Student: The target is a cohesin domain-containing protein from Burkholderiales.

Target sequence: MPAAAPAPMPVAAPAAAVAAGGAASVAAAPRKLPLGVQGVAPAGVTVRVKGIELGGDATVLDVSISFANRITNSTMLALADTFLEDEGGARLHIKRPADNRDITIREGDTLDGQLVFLGSVAPTARKLRLVFNDGNEGDNIVAPGLVMELPLS

Starting minibinder: SVDEIKKRVIESLKFIVLELHDKPEPIIQAALFKVRMEIDNARARGEIGEKDYRFLLKQLENYRKLAEKLRRQSQ

A model of the two together, with the target as the first chain:
């Protein structure tokens, strides 16, 4: 079963196909794509992207994130600008959760869940860059930079 | 111990970034200078070696840039 099924942000928008008055399209329904991409920042963060849900008003990543570091007990993966970027440079910025705005990960914990990005991916996009803490060095312990490529085809 | 010094420095830098980023620039710079002095003093006293000294200076620079970036983003 796709892990992202029941509560992605785009579910609130799939009724857009209904608003179009009966085109045969369920194109408003999010398209799910499994992924198996892993990135590691030298500061001790490992990000696994397990899948992506391509919706009309949100793009959702199913992720597993862990942090291991001997110096500090937490890090923030989205303290600075964090986004998905297509080949043309269009960016979908992370929607910051009210209860964890900077995507804080504690040492020894694993965050299994979803990262939501605002907007839809262009249908012509063939890959995305997932950018955490844009411009930061990967060895920045409090807010490590990390760039991952996510193939869409 | 070396590990305790590194933890203390990193926690100070974290505090600067998270709690002081919205303060006037001179306050941020004074806090960063204080951390720099702590690192330099630890090296001069032989409490950390050259590798750890360079690591901590690298972190200081990382955090200085991050604090500046966050100030711009919050304006």
């Amino acid at each position: 079963m796709p892990a992202a099924a029941p509560a992605p942000m785009p579910v609130a928008a799939p009724a857009a196909a209904v608003a179009a008055g009966g085109a045969a399209s369920v194109a408003a329904a999010p398209r799910k794509l499994p992924l198996g991409v892993q990135g590691v920042a030298p500061a001790g963060v490992t990000v696994r992207v397990k899948g992506i849900e391509l919706g009309g008003d949100a793009t959702v990543l199913d992720v597993s994130i862990s942090f291991a570091n001997r110096i500090t007990n937490s890090t923030m993966l989205a303290l600075a600008d964090t986004f998905l970027e297509d080949e043309g440079g269009a960016r979908l910025h992370i929607k910051r959760p009210a209860d964890n705005r900077d995507i804080t990960i504690r040492e020894g914990d694993t965050l299994d869940g979803q990262l939501v990005f605002l907007g839809s991916v262009a249908p012509t996009a063939r890959k995305l860059r997932l950018v955490f803490n844009d411009g930061n060095e990967g060895d920045n312990i409090v807010a490590p930079g990390l760039v991952m490529e996510l193939p869409l085809s | 111990s070396v590990d305790e010094i590194k933890k203390r420095v990193i926690e100070s830098l974290k505090f600067i970034v998270l709690e002081l980023h919205d303060k006037p620039e001179p306050i941020i710079q004074a806090a960063l200078f204080k951390v720099r002095m702590e690192i330099d003093n630890a090296r001069a006293r032989g409490e950390i070696g050259e590798k750890d000294y360079r690591f901590l200076l690298k972190q200081l620079e990382n955090y200085r840039k991050l604090a500046e970036k966050l100030r711009r983003q919050s304006q």

Tutor: However plausible they seem, all the structures and binding effects here are computed, not measured.

Student: In the first trial, binder Lys58 on helix 3 starts with a salt bridge to target Asp139. If K58E were made, would binding suffer?

Tutor: Yes, predicted binding suffers badly, and no reliable bound arrangement emerges. The replacement probably turns attraction to Asp139 into repulsion. Lys58 stays.

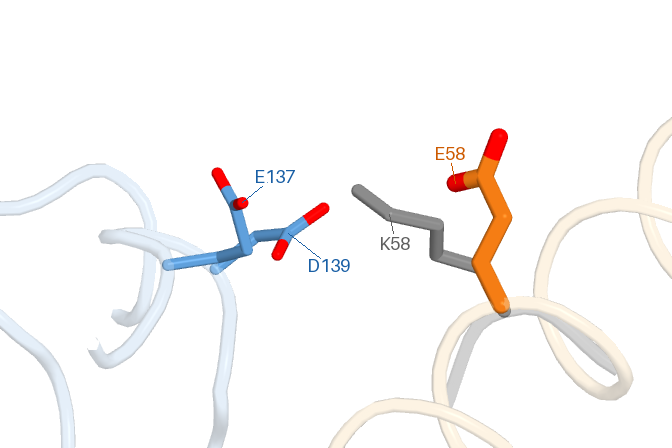
K58E beside target Glu137 and Asp139, with the old side chain gray, the new one orange and target residues blue. Throughout, dashed lines are the polar contacts of just the one model drawn; only those that persist from model to model count as bonds in the text.

Student: Binder His21, in a loop, has no consistent contact with the target. Does H21R make the binder stick better?

Tutor: Yes, it improves predicted binding and joins the running best. Arg21 only grazes target Leu79, while binder Lys14 gains packing against target Thr72. These small changes leave the cause unclear.

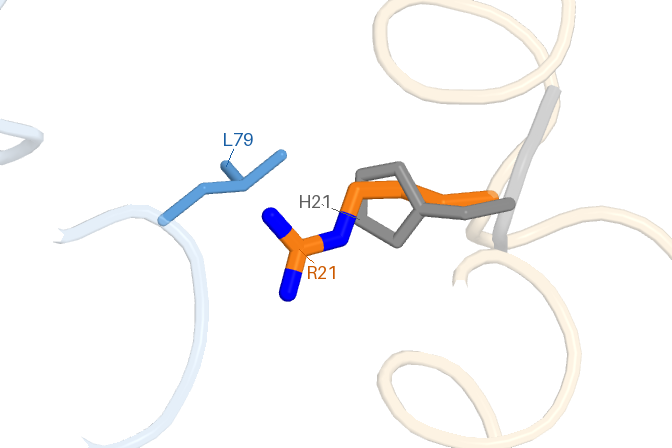
H21R with target Leu79.

Student: Binder Gln59, on helix 3, hydrogen-bonds to the backbone of target Asp139 and Ile141 and rests against Ile141. Does Q59W help or hurt?

Tutor: It hurts greatly in the prediction, so Gln59 stays. Tryptophan still meets Ile141 but makes neither hydrogen bond, and binder Phe55 loses target Ile71 and Ile141. The bulky ring probably disturbs the fit, and new contacts elsewhere do not compensate.

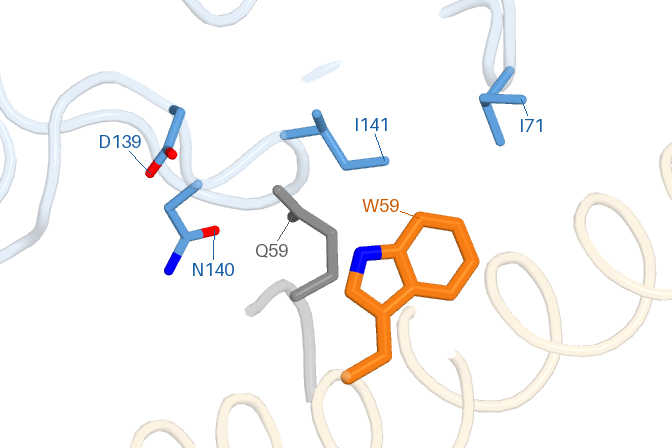
Q59W with target Ile71, Asp139, Asn140 and Ile141.

Student: Binder Gln73, near the end of helix 3, touches and hydrogen-bonds to target Asp81. Where does the Q73E variant land relative to the running best?

Tutor: It is predicted to land on par and is not kept. Glu73 puts a negative charge near Asp81, and binder Tyr63 loses a hydrogen bond to the backbone of target Val142. The tolerance suggests that position 73 contributes little.

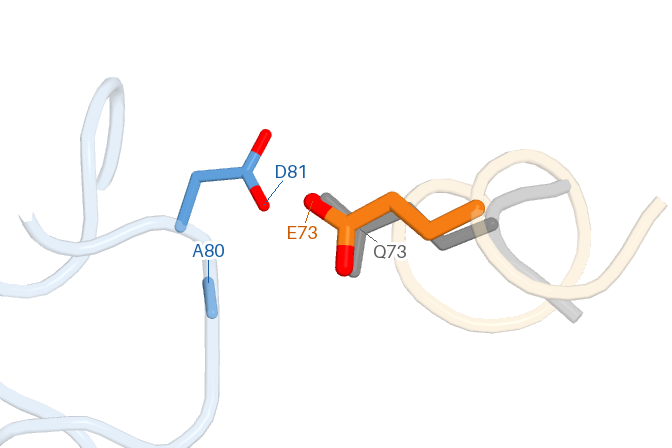
Q73E with target Ala80 and Asp81.

Student: Binder Asn62, on helix 3, hydrogen-bonds to target Asp139 and lies against Asn140. Is N62Y an upgrade?

Tutor: Yes, a predicted upgrade, and it is carried forward. Tyrosine keeps a hydrogen bond to Asp139 and lies across target Glu137, Asp139 and Asn140. Its ring likely covers more of this loop without giving up the polar contact.

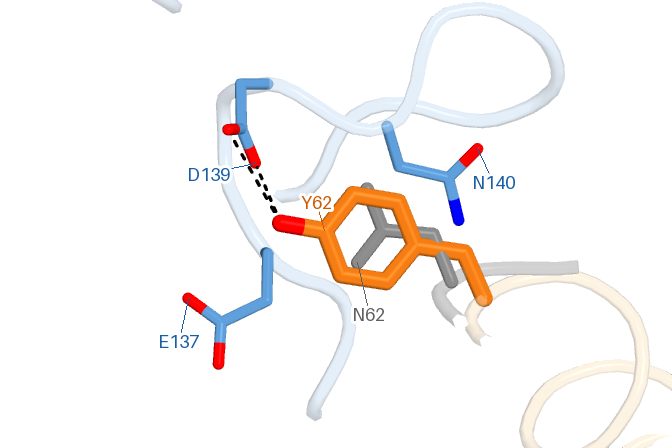
N62Y with target Glu137, Asp139 and Asn140.

Student: Binder Gln73 now touches target Ala80 and Asp81, hydrogen-bonding to the latter. Would binding suffer with Q73R?

Tutor: No, it is expected to hold steady, and Gln73 stays. Arginine forms a salt bridge with Asp81, yet neither charge matters much here, perhaps because water screens charges at an exposed helix end.

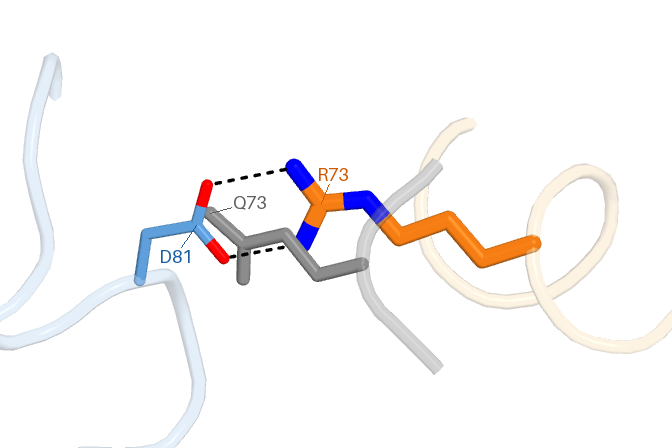
Q73R with target Asp81, the old binder laid onto the new pose.

Student: Binder Tyr62 covers target Glu137, Asp139 and Asn140 and hydrogen-bonds to Asp139. Does Y62I tighten binding?

Tutor: No, predicted binding is far worse, with no dependable placement on the target. Isoleucine's side chain cannot hydrogen-bond, and its short, branched shape probably suits this polar loop poorly. Tyr62 stays.

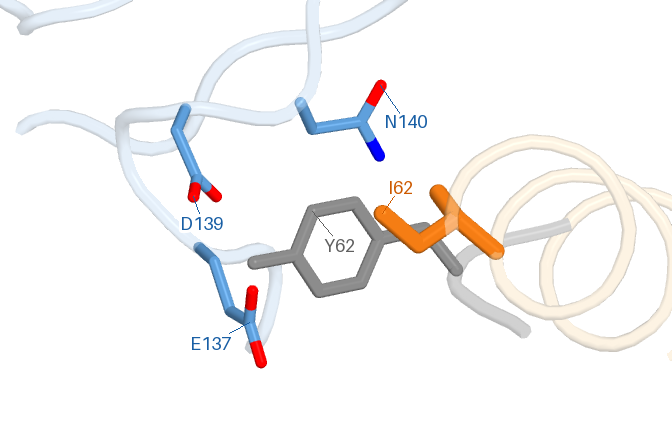
Y62I with target Glu137, Asp139 and Asn140.

Student: Binder Leu13, on helix 1, just brushes target Val142. Does L13F help or hurt?

Tutor: It helps in the prediction and enters the running best. Phenylalanine also only brushes Val142, so the contacts do not explain the gain. Better packing within the binder is one possibility.

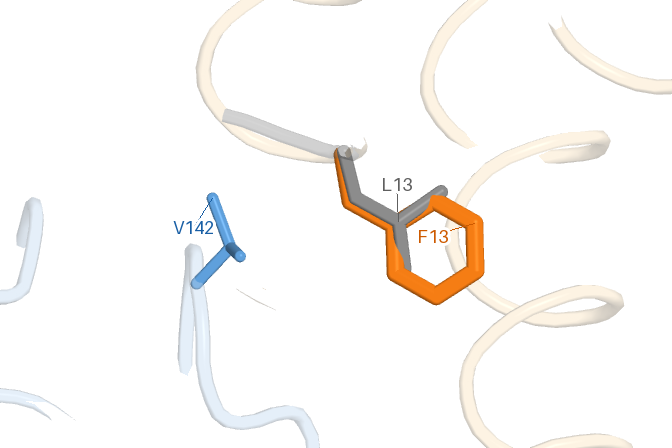
L13F with target Val142.

Student: Binder Lys34, on helix 2, makes no lasting contact with the target. Where does K34S land?

Tutor: On par in predicted binding, and it is not adopted. Serine makes no lasting contact either, so this position probably lies outside the interface.

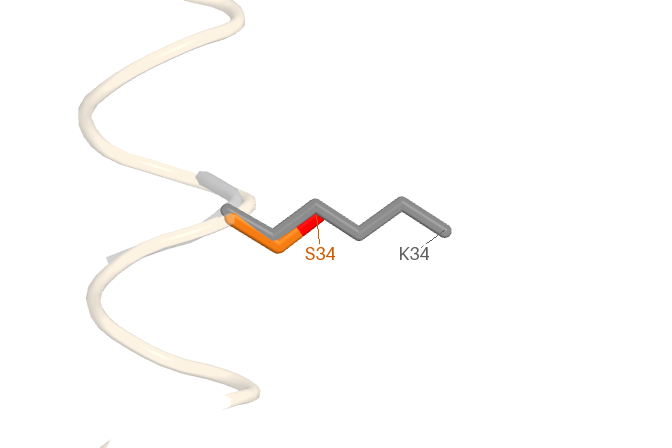
K34S, with no target residue close enough to be drawn.

Student: Binder Leu18, on helix 1, sits against target Met76. Is L18H an upgrade?

Tutor: Yes, the prediction is an upgrade, and it is kept. Histidine still meets Met76 and adds a hydrogen bond to target Asp102. Binder Tyr63 also gains hydrogen bonds to target Asn140 and the Ile141 backbone. A ring that offers both packing and a polar group seems to suit this mixed surface.

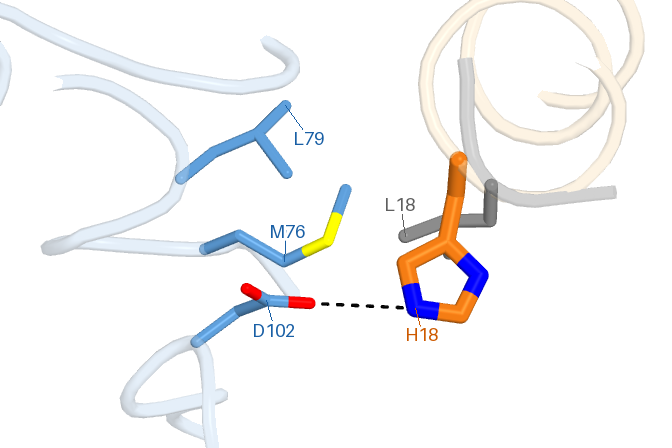
L18H with target Met76, Leu79 and Asp102.

Student: Binder Lys14, on helix 1, hydrogen-bonds to target Thr72 and to the side chain and backbone of Ser74, and leans on Val142. Would K14L weaken binding?

Tutor: Yes, predicted binding drops sharply, so Lys14 stays. Leucine retains only the Val142 contact, and binder Glu11, His18 and Tyr63 each lose a hydrogen bond too. Lysine's amino group probably anchors a wider polar network.

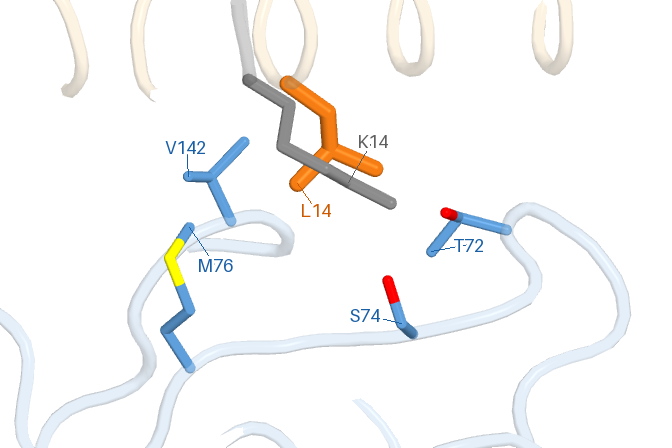
K14L with target Thr72, Ser74, Met76 and Val142.

Student: Binder Tyr63, on helix 3, nestles against target Asn140 and Val142, hydrogen-bonding to Asn140 and the backbone of Ile141 and Val142. Does Y63R make the binder stick better?

Tutor: No, computed binding is much worse, and Tyr63 stays. Arginine holds no steady contact with the target. Although it can donate hydrogen bonds, its flexible, charged chain apparently cannot stand in for a rigid ring and hydroxyl.

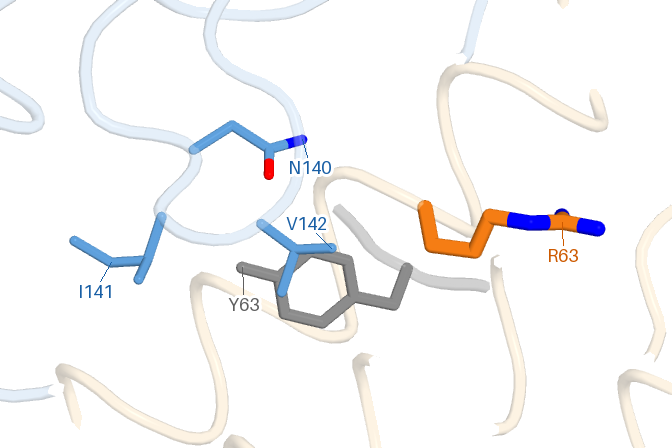
Y63R with target Asn140, Ile141 and Val142.

Student: Binder Val17, on helix 1, presses against target Leu79. Does V17A help or hurt?

Tutor: It is predicted to hurt a great deal, so Val17 stays. Alanine scarcely reaches target Met76 and Leu79, while binder His18 loses its bond to target Asp102 and binder Tyr63 loses target Asn140. Valine's bulk likely fills a hydrophobic gap and steadies those contacts.

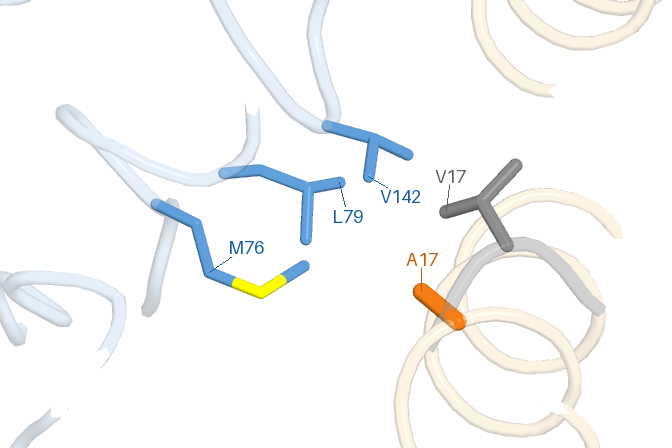
V17A with target Met76, Leu79 and Val142.

Student: Binder Lys6, early in helix 1, lies along target Ile71. Where does K6E land against the running best?

Tutor: Below it in the prediction, so it is dropped. Glutamate keeps the Ile71 contact and even adds a salt bridge to target Arg70. The contacts do not account for the decline.

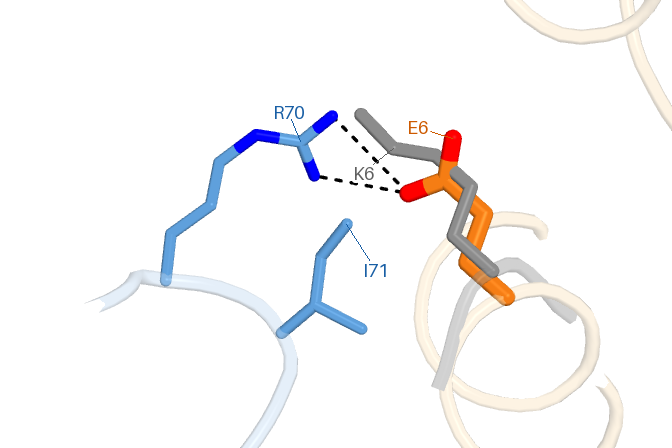
K6E with target Arg70 and Ile71.

Student: Binder Lys58 still forms its salt bridge with target Asp139. Is K58V an upgrade?

Tutor: No, it is a large predicted downgrade, and Lys58 remains. Valine has no consistent target contact. Since a neutral replacement also does badly, losing the salt bridge may be costly even without glutamate's repulsion.

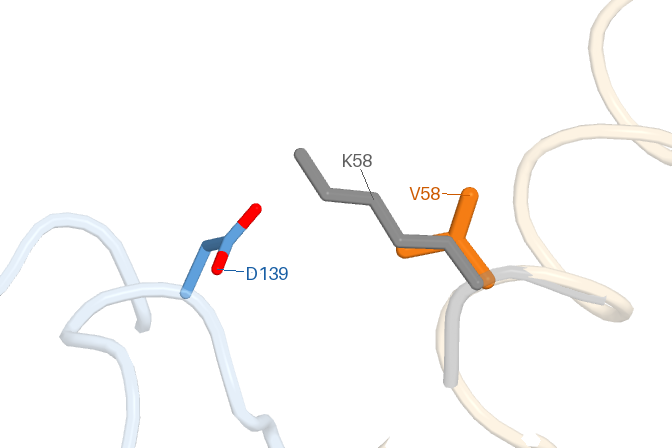
K58V with target Asp139.

Student: Binder Tyr62 still spans target Glu137, Asp139 and Asn140, with its hydrogen bond to Asp139. If Y62Q were made, would binding suffer?

Tutor: Yes, modelled binding suffers, though less than with isoleucine, and Tyr62 stays. Glutamine touches Glu137 and Asn140 and hydrogen-bonds to Asp139 and the Asn140 backbone, but no longer packs against Asp139. Taken with asparagine and isoleucine, this suggests that the site rewards hydrogen bonding and, beyond that, a broad ring.

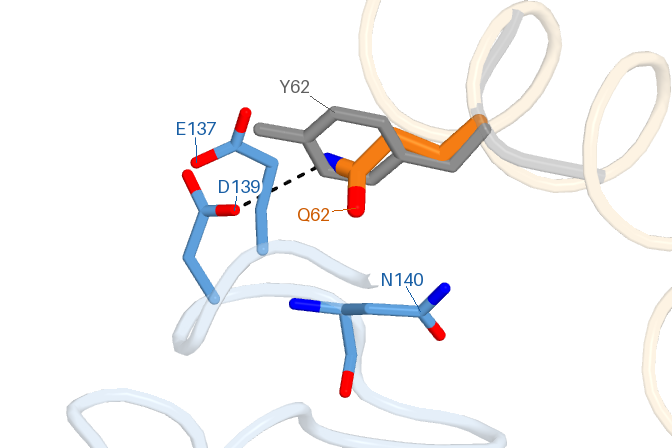
Y62Q with target Glu137, Asp139 and Asn140.

Student: Binder Ile10, on helix 1, fits against target Ile71, Thr72 and Ile141. Does I10K improve binding?

Tutor: No, predicted binding is far worse, and no trustworthy pose is found. Burying a charge between the target's isoleucines is probably too costly. Ile10 stays.

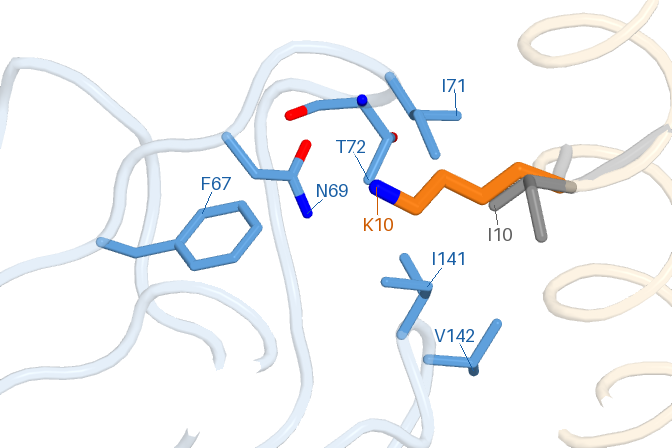
I10K laid onto the earlier design's pose, with target Phe67, Asn69, Ile71, Thr72, Ile141 and Val142.

Student: Binder Phe55, on helix 3, also meets target Ile71 and Ile141. Does F55I help or hurt?

Tutor: It hurts predicted binding severely, so Phe55 stays. Isoleucine is hydrophobic too, but keeps neither contact, presumably because it lacks the ring's reach.

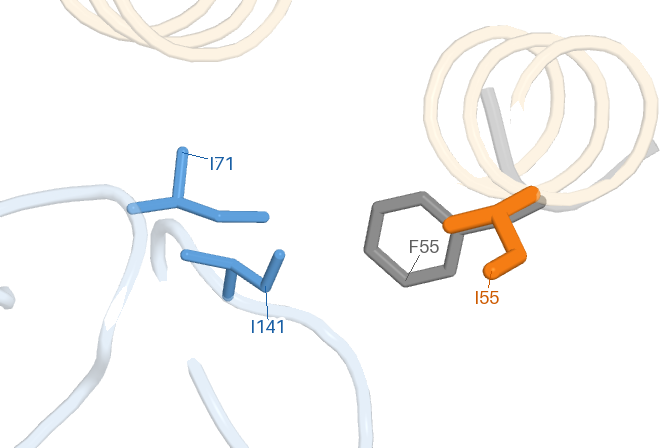
F55I with target Ile71 and Ile141.

Student: Which design is best overall?

Tutor: The one carrying L13F+L18H+H21R+N62Y. It is predicted to bind far better than the start, with a confidently modelled interface, in which binder Arg21 now forms a salt bridge with target Asp102.

Final sequence: SVDEIKKRVIESFKFIVHELRDKPEPIIQAALFKVRMEIDNARARGEIGEKDYRFLLKQLEYYRKLAEKLRRQSQ

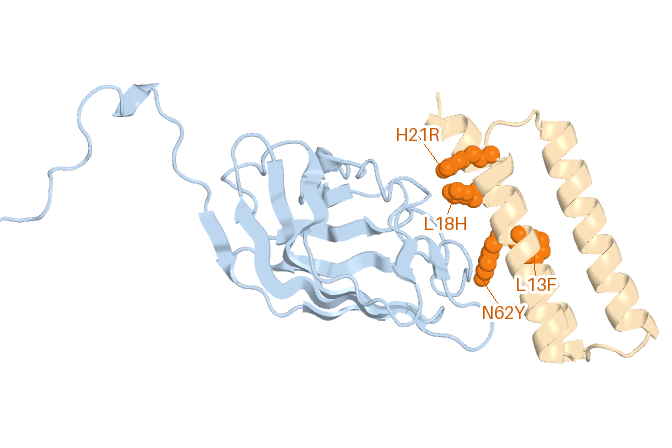
The whole final complex, with the target pale blue, the binder pale orange and side chains that differ from the start as orange spheres.

Student: What does this target want from a binder?

Tutor: The predictions favor well-sized hydrophobic side chains surrounded by specific polar contacts, mostly from helices 1 and 3. Binder Ile10 and Phe55 cover target Ile71 and Ile141, and binder Val17 covers target Leu79. Along the target loop from Glu137 to Val142, they favor a positive charge at binder position 58, glutamine's hydrogen bonds at 59, and tyrosine rings at 62 and 63.

They also favor binder Lys14 for target Thr72 and Ser74, and binder His18 and Arg21 near target Asp102. Binder Phe13 and Lys6 are preferred for less clear reasons, while positions 34 and 73 tolerate the replacements tried.

They argue against putting a charge at binder position 10, shrinking 17 or 55, crowding 59, or removing the lysines at 14 and 58 or the tyrosines at 62 and 63. An added salt bridge alone does not ensure better predicted binding.